The target is the cupin type-2 domain of 1-hydroxy-2-naphthoate 1,2-dioxygenase from Nocardioides sp.

Target sequence: VQRLAPGFDGKSHRRSSSAITYVISGSGTMVTEDETITFNRGDVISLPNWTNFRWTNDSEIEPVLLF

Starting minibinder: SNYEAAMAEFLGDIAYYFGDMKDEEAKKLLIKTVKNLGRIYEKYEGGKDKEYKKFLKDLYNAMKDVKKEAKDKKLIKAIDNLMKKAKKKMKEAN

Co-folded model of the target and the binder:
């Protein structure tokens, strides 16, 4: 489980393998080279291998929990 | 917790199957599976409820329900593997 603190704006990184993330709570964005995807509680985010991405949490008060 | 460890295994397996899956409807069903498993994980508050075997049974049944919609052979095999893992974990939890 990964926690994104309120106001979190992470560093971009690239995974060598694909991944699937489930949003346990909170809302935020996943930013890639081509798009910004908004996510909410209960959403599933699929990440292709070798994709540059970063997570953000624009809320000033609520953390984001990702599985 | 054992709830979190089990979920990590299932999501990791699904991510692996998803990365190797080409059929678009099969990929949508894998995503549906993750959503269903995530809701079940939240129902048990990530291990705060002392009903680990019931949690595993619910995961098994959710995967079984998705299998009923599966038409792609690769997907059917993947779901069968996930269901077998859930059954094994239920036996080990006794």
């Amino acid at each position: 489980v990964q926690r994104l603190a309120p106001g979190f704006d992470g560093k971009s990184h690239r995974r060598s393998s694909s991944a699937i993330t489930y949003v346990i709570s909170g809302s935020g964005t996943m930013v890639t080279e081509d798009e910004t995807i908004t996510f909410n509680r209960g959403d599933v985010i699929s990440l292709p291998n070798w994709t540059n991405f970063r997570w953000t949490n624009d809320s000033e008060i609520e953390p984001v929990l990702l599985f | 917790s054992n709830y979190e460890a089990a979920m990590a295994e299932f999501l990791g397996d699904i991510a692996y199957y998803f990365g190797d899956m080409k059929d678009e409807e099969a990929k949508k069903l894998l995503i549906k599976t993750v959503k269903n498993l995530g809701r079940i994980y939240e129902k048990y508050e990530g291990g705060k409820d002392k009903e680990y075997k019931k949690f595993l049974k619910d995961l098994y049944n959710a995967m079984k329900d998705v299998k009923k919609e599966a038409k792609d052979k690769k997907l059917i095999k993947a779901i069968d593997n996930l269901m077998k893992k859930a059954k094994k974990k239920m036996k080990e939890a006794n």

Nothing here is measured: the structures are predictions, and each outcome comes from comparing computed interfaces.

## Mutant 1: position 14

Phenylalanine in place of the binder's Ile14 is predicted to be neutral. Both side chains, on helix 1, only graze target Ile20, so the ring adds little packing. The starting design remains the parent, meaning the best design so far, on which each mutant is built.

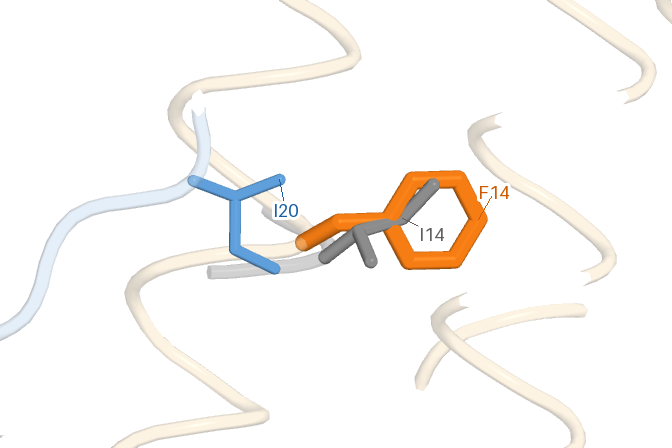
Phenylalanine (orange) in place of binder Ile14 (gray), with target Ile20 in blue. In every panel, a dashed line is a polar contact in that particular model; the text goes by what most predictions agree on, which may be fewer bonds.

## Mutant 2: position 39

With isoleucine in place of Arg39 on helix 2, predicted binding is unchanged. Either residue only brushes target Tyr22, which may be why trading a charge for a hydrophobic group matters so little.

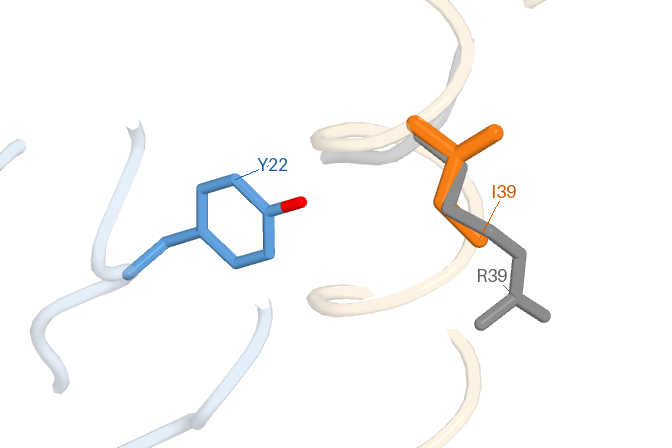
Isoleucine in place of Arg39, shown with target Tyr22.

## Mutant 3: position 14

Leucine in place of Ile14 is predicted to be tolerated, without any gain. Moving the branch point leaves the side chain at the fringe of target Ile20, and the parent is kept.

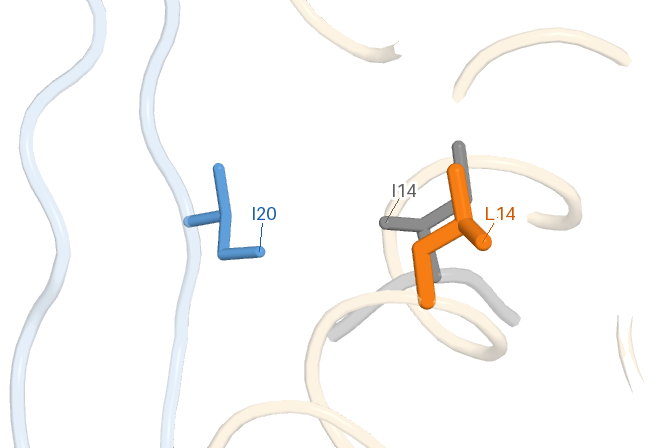
Leucine in place of Ile14, shown with target Ile20.

## Mutant 4: positions 4, 7 and 34

Tyrosine in place of Glu4, phenylalanine in place of Met7 and alanine in place of Val34 are together computed to be neutral. On helix 1, Tyr4 loses the glutamate's hydrogen bond to the backbone of target Val1, and Phe7 rests on target Tyr22 where methionine lay against target Phe67. On helix 2, Ala34 keeps target Val44 but lets go of Ile20. New packing elsewhere, including binder Ala8 against target Phe67, may offset these losses.

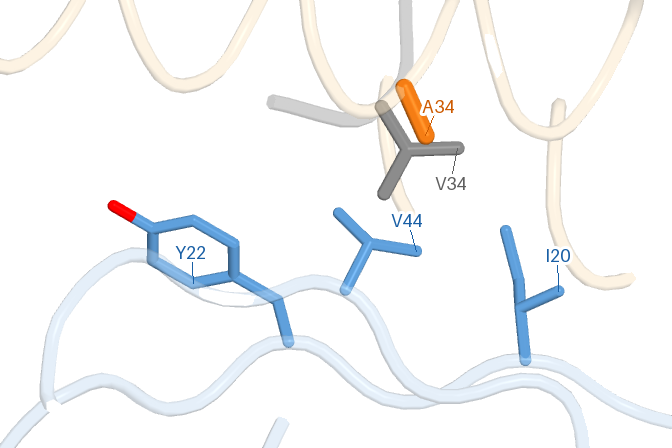
Alanine in place of Val34, with target Ile20, Tyr22 and Val44.

## Mutant 5: positions 4, 7 and 18

Combining tyrosine in place of Glu4, phenylalanine in place of Met7 and glutamate in place of Phe18 is disfavored by the calculation. Here Tyr4 retains the backbone bond to target Val1, and Phe7 spans target Tyr22 and Phe67. Farther along helix 1, Phe18 covered target Ile20 and Ser46, whereas Glu18 meets only Ile20. A carboxylate against a hydrophobic side chain with no polar partner is a plausible cost, though that replacement is not tested alone.

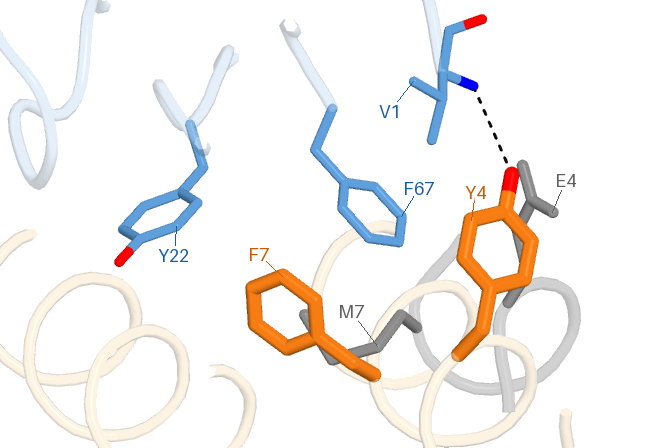
Tyrosine in place of Glu4 and phenylalanine in place of Met7, with target Val1, Tyr22 and Phe67.

## Mutant 6: position 34

Tyrosine in place of Val34 is predicted to be severely damaging. The valine sits against target Ile20 and Val44, but the mutant cannot be placed reliably on the target. A phenol ring is probably too large for that space.

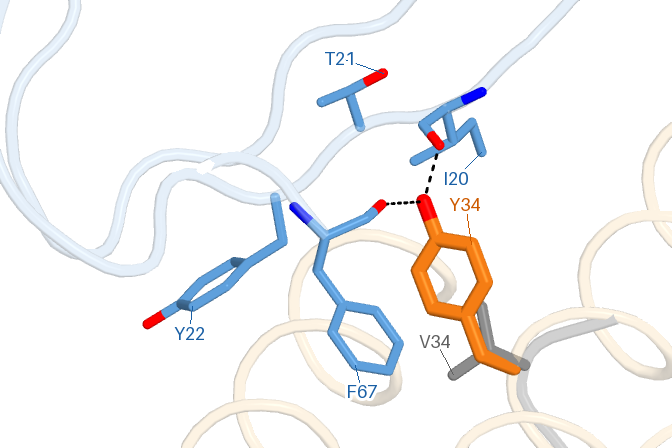
Tyrosine in place of Val34, with the parent overlaid on the new pose near target Ile20, Thr21, Tyr22 and Phe67.

## Mutant 7: positions 4, 7 and 48

Tyrosine in place of Glu4, phenylalanine in place of Met7 and proline in place of Lys48 leave predicted binding unchanged. As in mutant 4, Tyr4 loses the bond to target Val1 and position 7 shifts from target Phe67 to Tyr22. Binder position 48 lies in a loop and makes no lasting target contact as either residue.

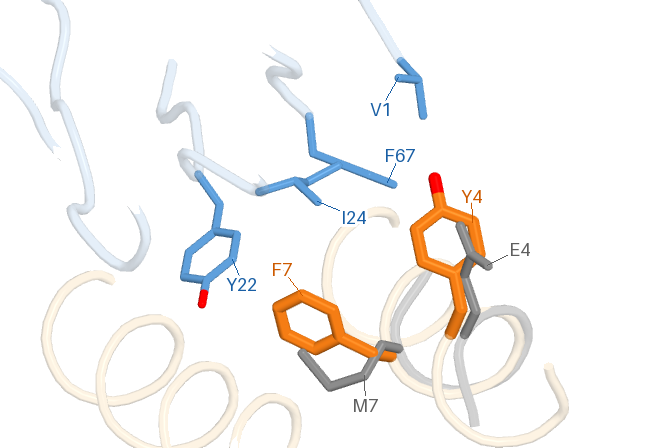
Tyrosine in place of Glu4 and phenylalanine in place of Met7, with the parent overlaid on the new pose near target Val1, Tyr22, Ile24 and Phe67.

## Mutant 8: positions 4, 18 and 34

The set of tyrosine in place of Glu4, glutamate in place of Phe18 and alanine in place of Val34 is computed to be slightly favorable. Tyr4 preserves the backbone bond to target Val1 and the packing against Val1 and Phe67. Glu18 exchanges the ring's packing for a hydrogen bond to target Ser46, a partner it lacked in mutant 5.

Ala34 holds only target Val44, while binder Ile14 now settles onto target Ile20. The smaller alanine may let helix 1 seat differently, but the credit belongs to the set. All three replacements enter the new parent.

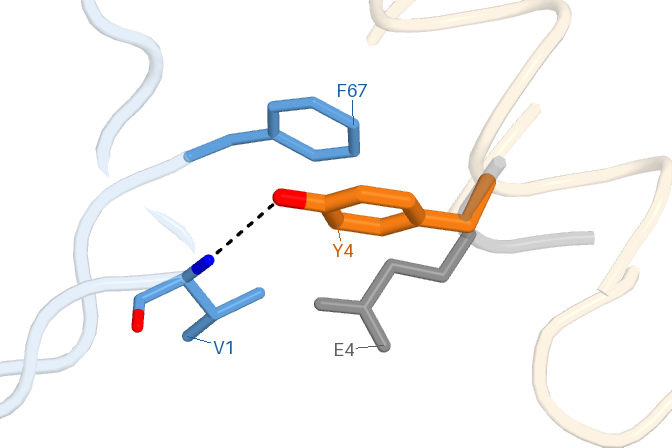
Tyrosine in place of Glu4, with target Val1 and Phe67.

## Mutant 9: positions 7, 12 and 19

With phenylalanine in place of Met7, aspartate in place of Gly12 and asparagine in place of Gly19, predicted binding is improved. Phe7 adds target Tyr22 to the existing Phe67 contact, and Asn19 lies against target Ser18, which glycine hardly reached. Position 12 stays clear of the target, although replacing flexible glycines could steady helix 1. The contributions are not separated here, and all three are carried forward.

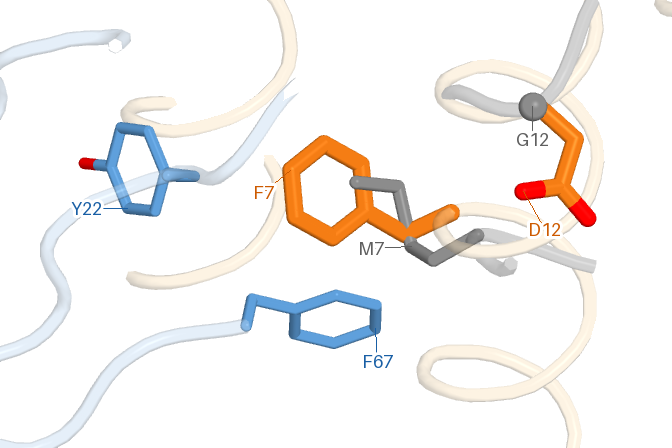
Phenylalanine in place of Met7 and aspartate in place of Gly12, with target Tyr22 and Phe67.

## Mutant 10: position 42

Tyrosine in place of Glu42 on helix 2 is predicted to be deleterious. The glutamate forms a hydrogen bond with target Tyr22 and a salt bridge with target Arg41. Tyrosine gives up both, and its packing against target Tyr22 and Ile24 apparently does not compensate. Binder Tyr4 also loses its bond to target Val1.

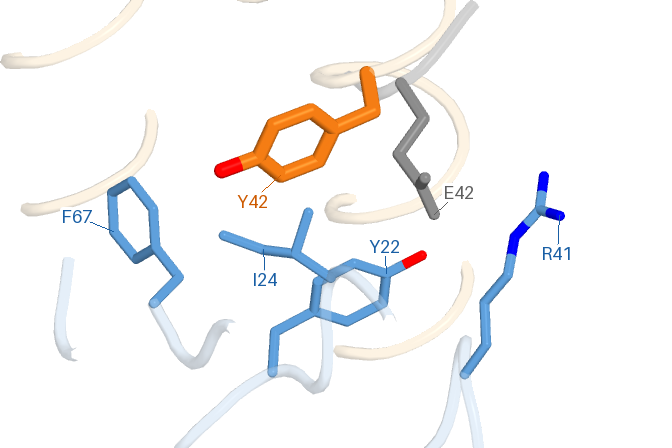
Tyrosine in place of Glu42, with target Tyr22, Ile24, Arg41 and Phe67.

## Mutant 11: positions 4, 18 and 34

Restoring glutamate in place of Tyr4, phenylalanine in place of Glu18 and valine in place of Ala34 is strongly disfavored by the calculation. The hydrogen bonds to target Val1 and Ser46 disappear. Phe18 and Val34 regain target Ile20, but binder Ile14 and Ala15 lose it, and new bonds from Asn19 to target Ser18 do not rescue the mutant. The penalty exceeds the slight gain in mutant 8, suggesting that these positions depend on the replacements made since.

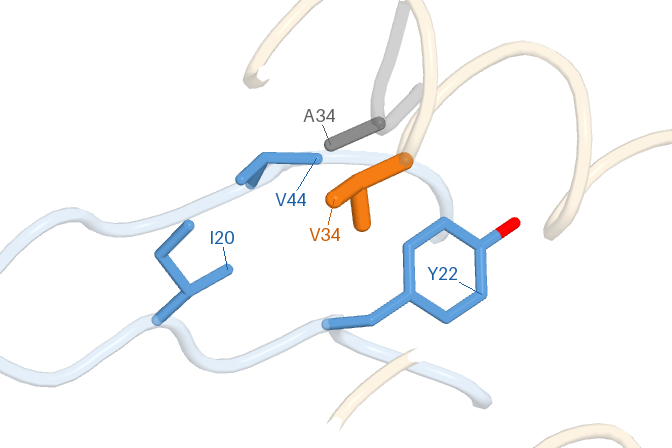
Valine in place of Ala34, with target Ile20, Tyr22 and Val44.

## Mutant 12: position 19

Glycine in place of Asn19 is predicted to be tolerated. Contact with target Ser18 fades, so that packing seems dispensable and is unlikely to explain mutant 9 alone. The parent keeps Asn19.

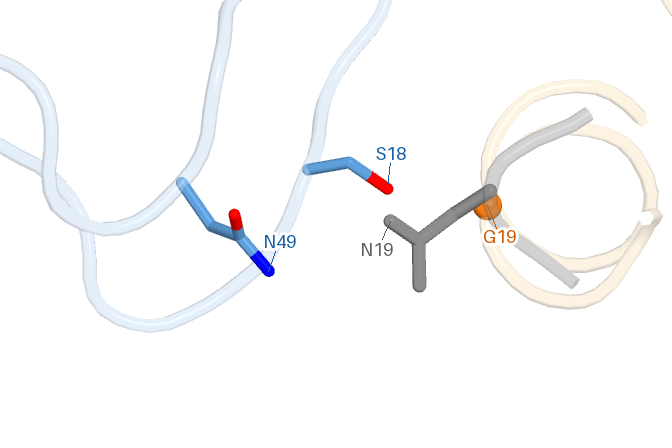
Glycine in place of Asn19, with target Ser18 and Asn49.

## Mutant 13: positions 7, 14 and 34

Leucine in place of Phe7, leucine in place of Ile14 and methionine in place of Ala34 sharply reduce predicted binding. The parent residues cover target Tyr22, Phe67, Ile20 and Val44, while the mutant has no trustworthy pose to inspect. Crowding at position 34 would fit mutant 6, but remains an inference.

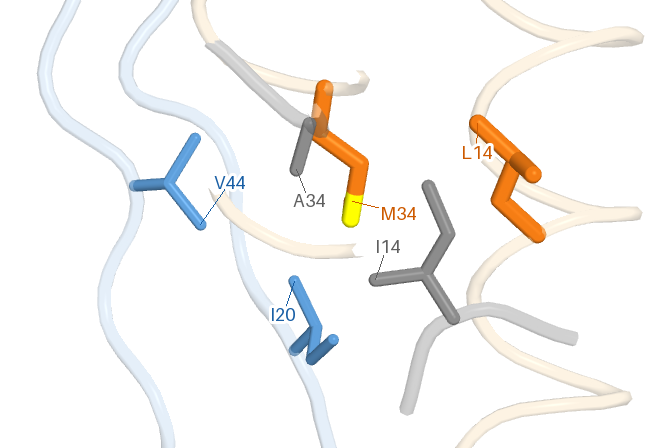
Methionine in place of Ala34 and leucine in place of Ile14, with target Ile20 and Val44.

## Mutant 14: positions 8, 11 and 34

Lysine in place of Ala8, methionine in place of Leu11 and isoleucine in place of Ala34 are computed to be highly unfavorable. In the parent, Ala8 and Leu11 on helix 1 lie against target Phe67, and Ala34 against target Val44. Longer side chains could disrupt either patch, and the modelled complex is too uncertain to say which.

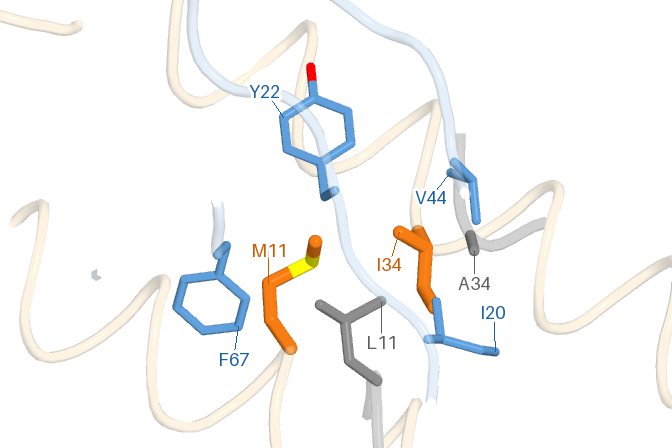
Isoleucine in place of Ala34 and methionine in place of Leu11, with target Ile20, Tyr22, Val44 and Phe67.

## Mutant 15: positions 4, 7 and 15

With methionine in place of Tyr4, leucine in place of Phe7 and methionine in place of Ala15, predicted binding is greatly reduced. No dependable arrangement emerges. The replacements alter the aromatic pair on target Phe67 and add bulk where Ala15 fits against target Ala19 and Ile20, and either change could be responsible.

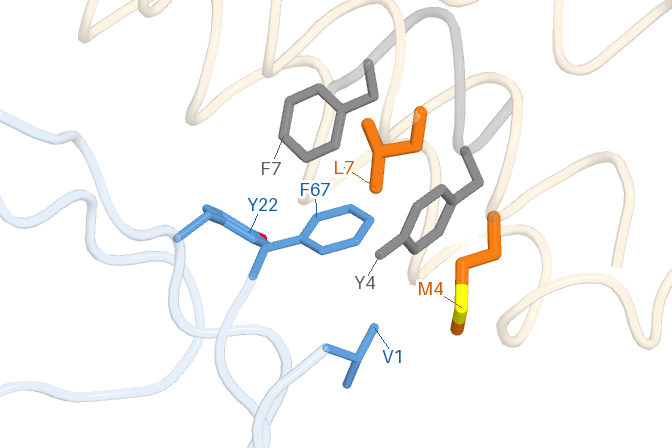
Methionine in place of Tyr4 and leucine in place of Phe7, with target Val1, Tyr22 and Phe67.

## Mutant 16: positions 14, 31 and 34

Tryptophan in place of Ile14, valine in place of Ile31 and phenylalanine in place of Ala34 are predicted to be very damaging. Ile14 had rested on target Ile20 and the other two on target Val44, but the binder's placement is now unresolved. Two large rings probably overfill this region.

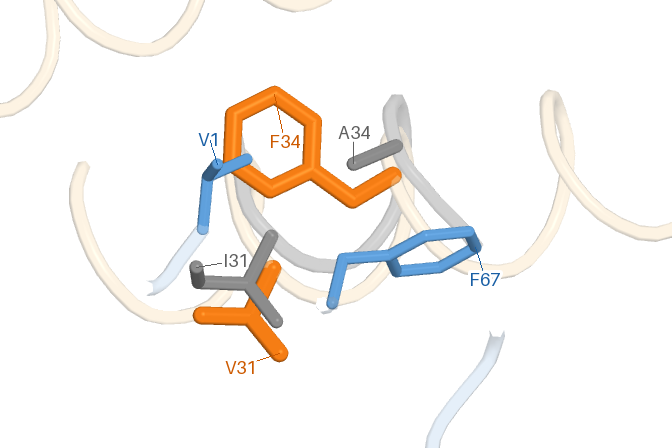
Phenylalanine in place of Ala34 and valine in place of Ile31, with the parent overlaid on the new pose and target Val1 and Phe67 drawn.

## Mutant 17: position 7

Leucine in place of Phe7, alone, is predicted to be neutral. It loses target Tyr22 but keeps Phe67, so an aliphatic side chain seems sufficient. This replacement by itself therefore does not account for mutants 13 and 15. The parent retains Phe7.

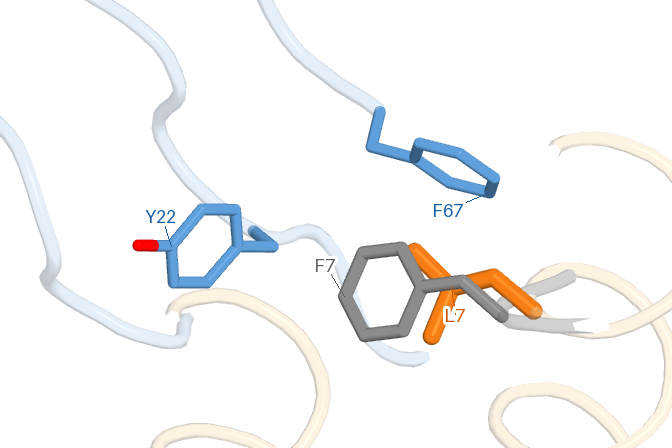
Leucine in place of Phe7, with target Tyr22 and Phe67.

## Mutant 18: positions 4, 15 and 35

Tryptophan in place of Tyr4, tyrosine in place of Ala15 and methionine in place of Lys35 are heavily disfavored by the calculation. The parent residues touch target Val1 and Phe67, Ala19 and Ile20, and Val44, respectively, whereas the mutant's contacts cannot be assigned. As in mutant 15, bulk at position 15 is a suspect, without being isolated.

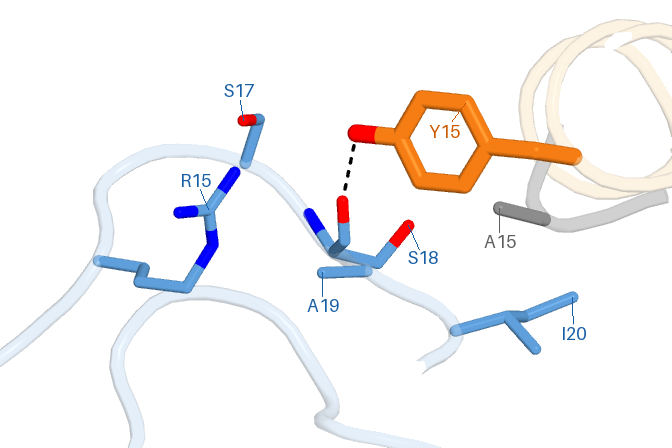
Tyrosine in place of Ala15, with target Arg15, Ser17, Ser18, Ala19 and Ile20.

## Mutant 19: position 26

Asparagine in place of Ala26 on helix 2 is predicted to be beneficial, and it is kept. Neither residue makes a persistent contact with the target, so the contacts do not explain the gain.

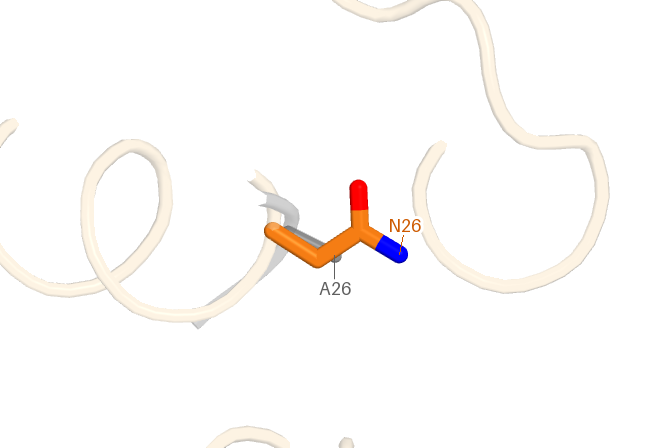
Asparagine in place of Ala26, with no target residue near enough to draw.

## What the predictions favor

Mutant 19 is the best design overall, carrying Tyr4, Phe7, Asp12, Glu18, Asn19, Asn26 and Ala34. Its predicted binding is greatly improved over the start, with moderate confidence in the modelled interface.

Final sequence: SNYYAAFAEFLDDIAYYENDMKDEENKKLLIKTAKNLGRIYEKYEGGKDKEYKKFLKDLYNAMKDVKKEAKDKKLIKAIDNLMKKAKKKMKEAN

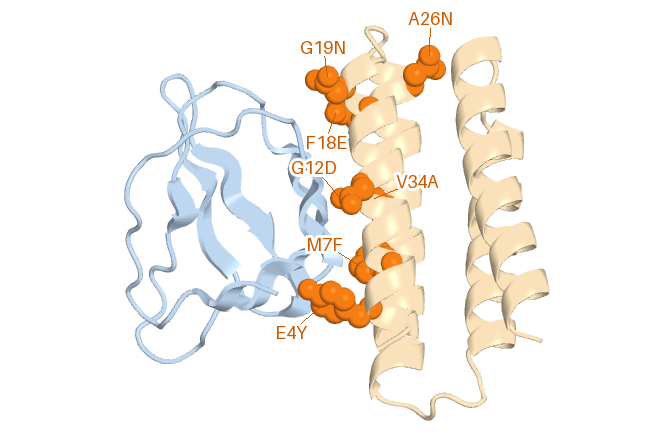
The final complex, with the target in pale blue, the binder in pale orange and side chains that differ from the start as orange spheres.

The predictions favor two helices laying hydrophobic side chains across the target's strands. Binder Tyr4, Phe7, Ala8, Leu11 and Tyr41 gather around target Phe67, with leucine also acceptable at position 7. Binder Ile14 and Ala15 cover target Ile20, while Ile31, Ala34 and Lys35 meet target Val44.

Around that packing, they favor polar groups with partners. The clearest case is binder Glu42 with target Tyr22 and Arg41. The bonds from Glu18 to target Ser46 and from Tyr4 to the backbone of target Val1 are supported only as a set with Ala34.

The calculations argue against trading the Glu42 carboxylate for an aromatic ring, and against bulk at binder position 34 and probably 15, although only Tyr34 was tested alone at those two sites. Alanine at both is the best-supported choice.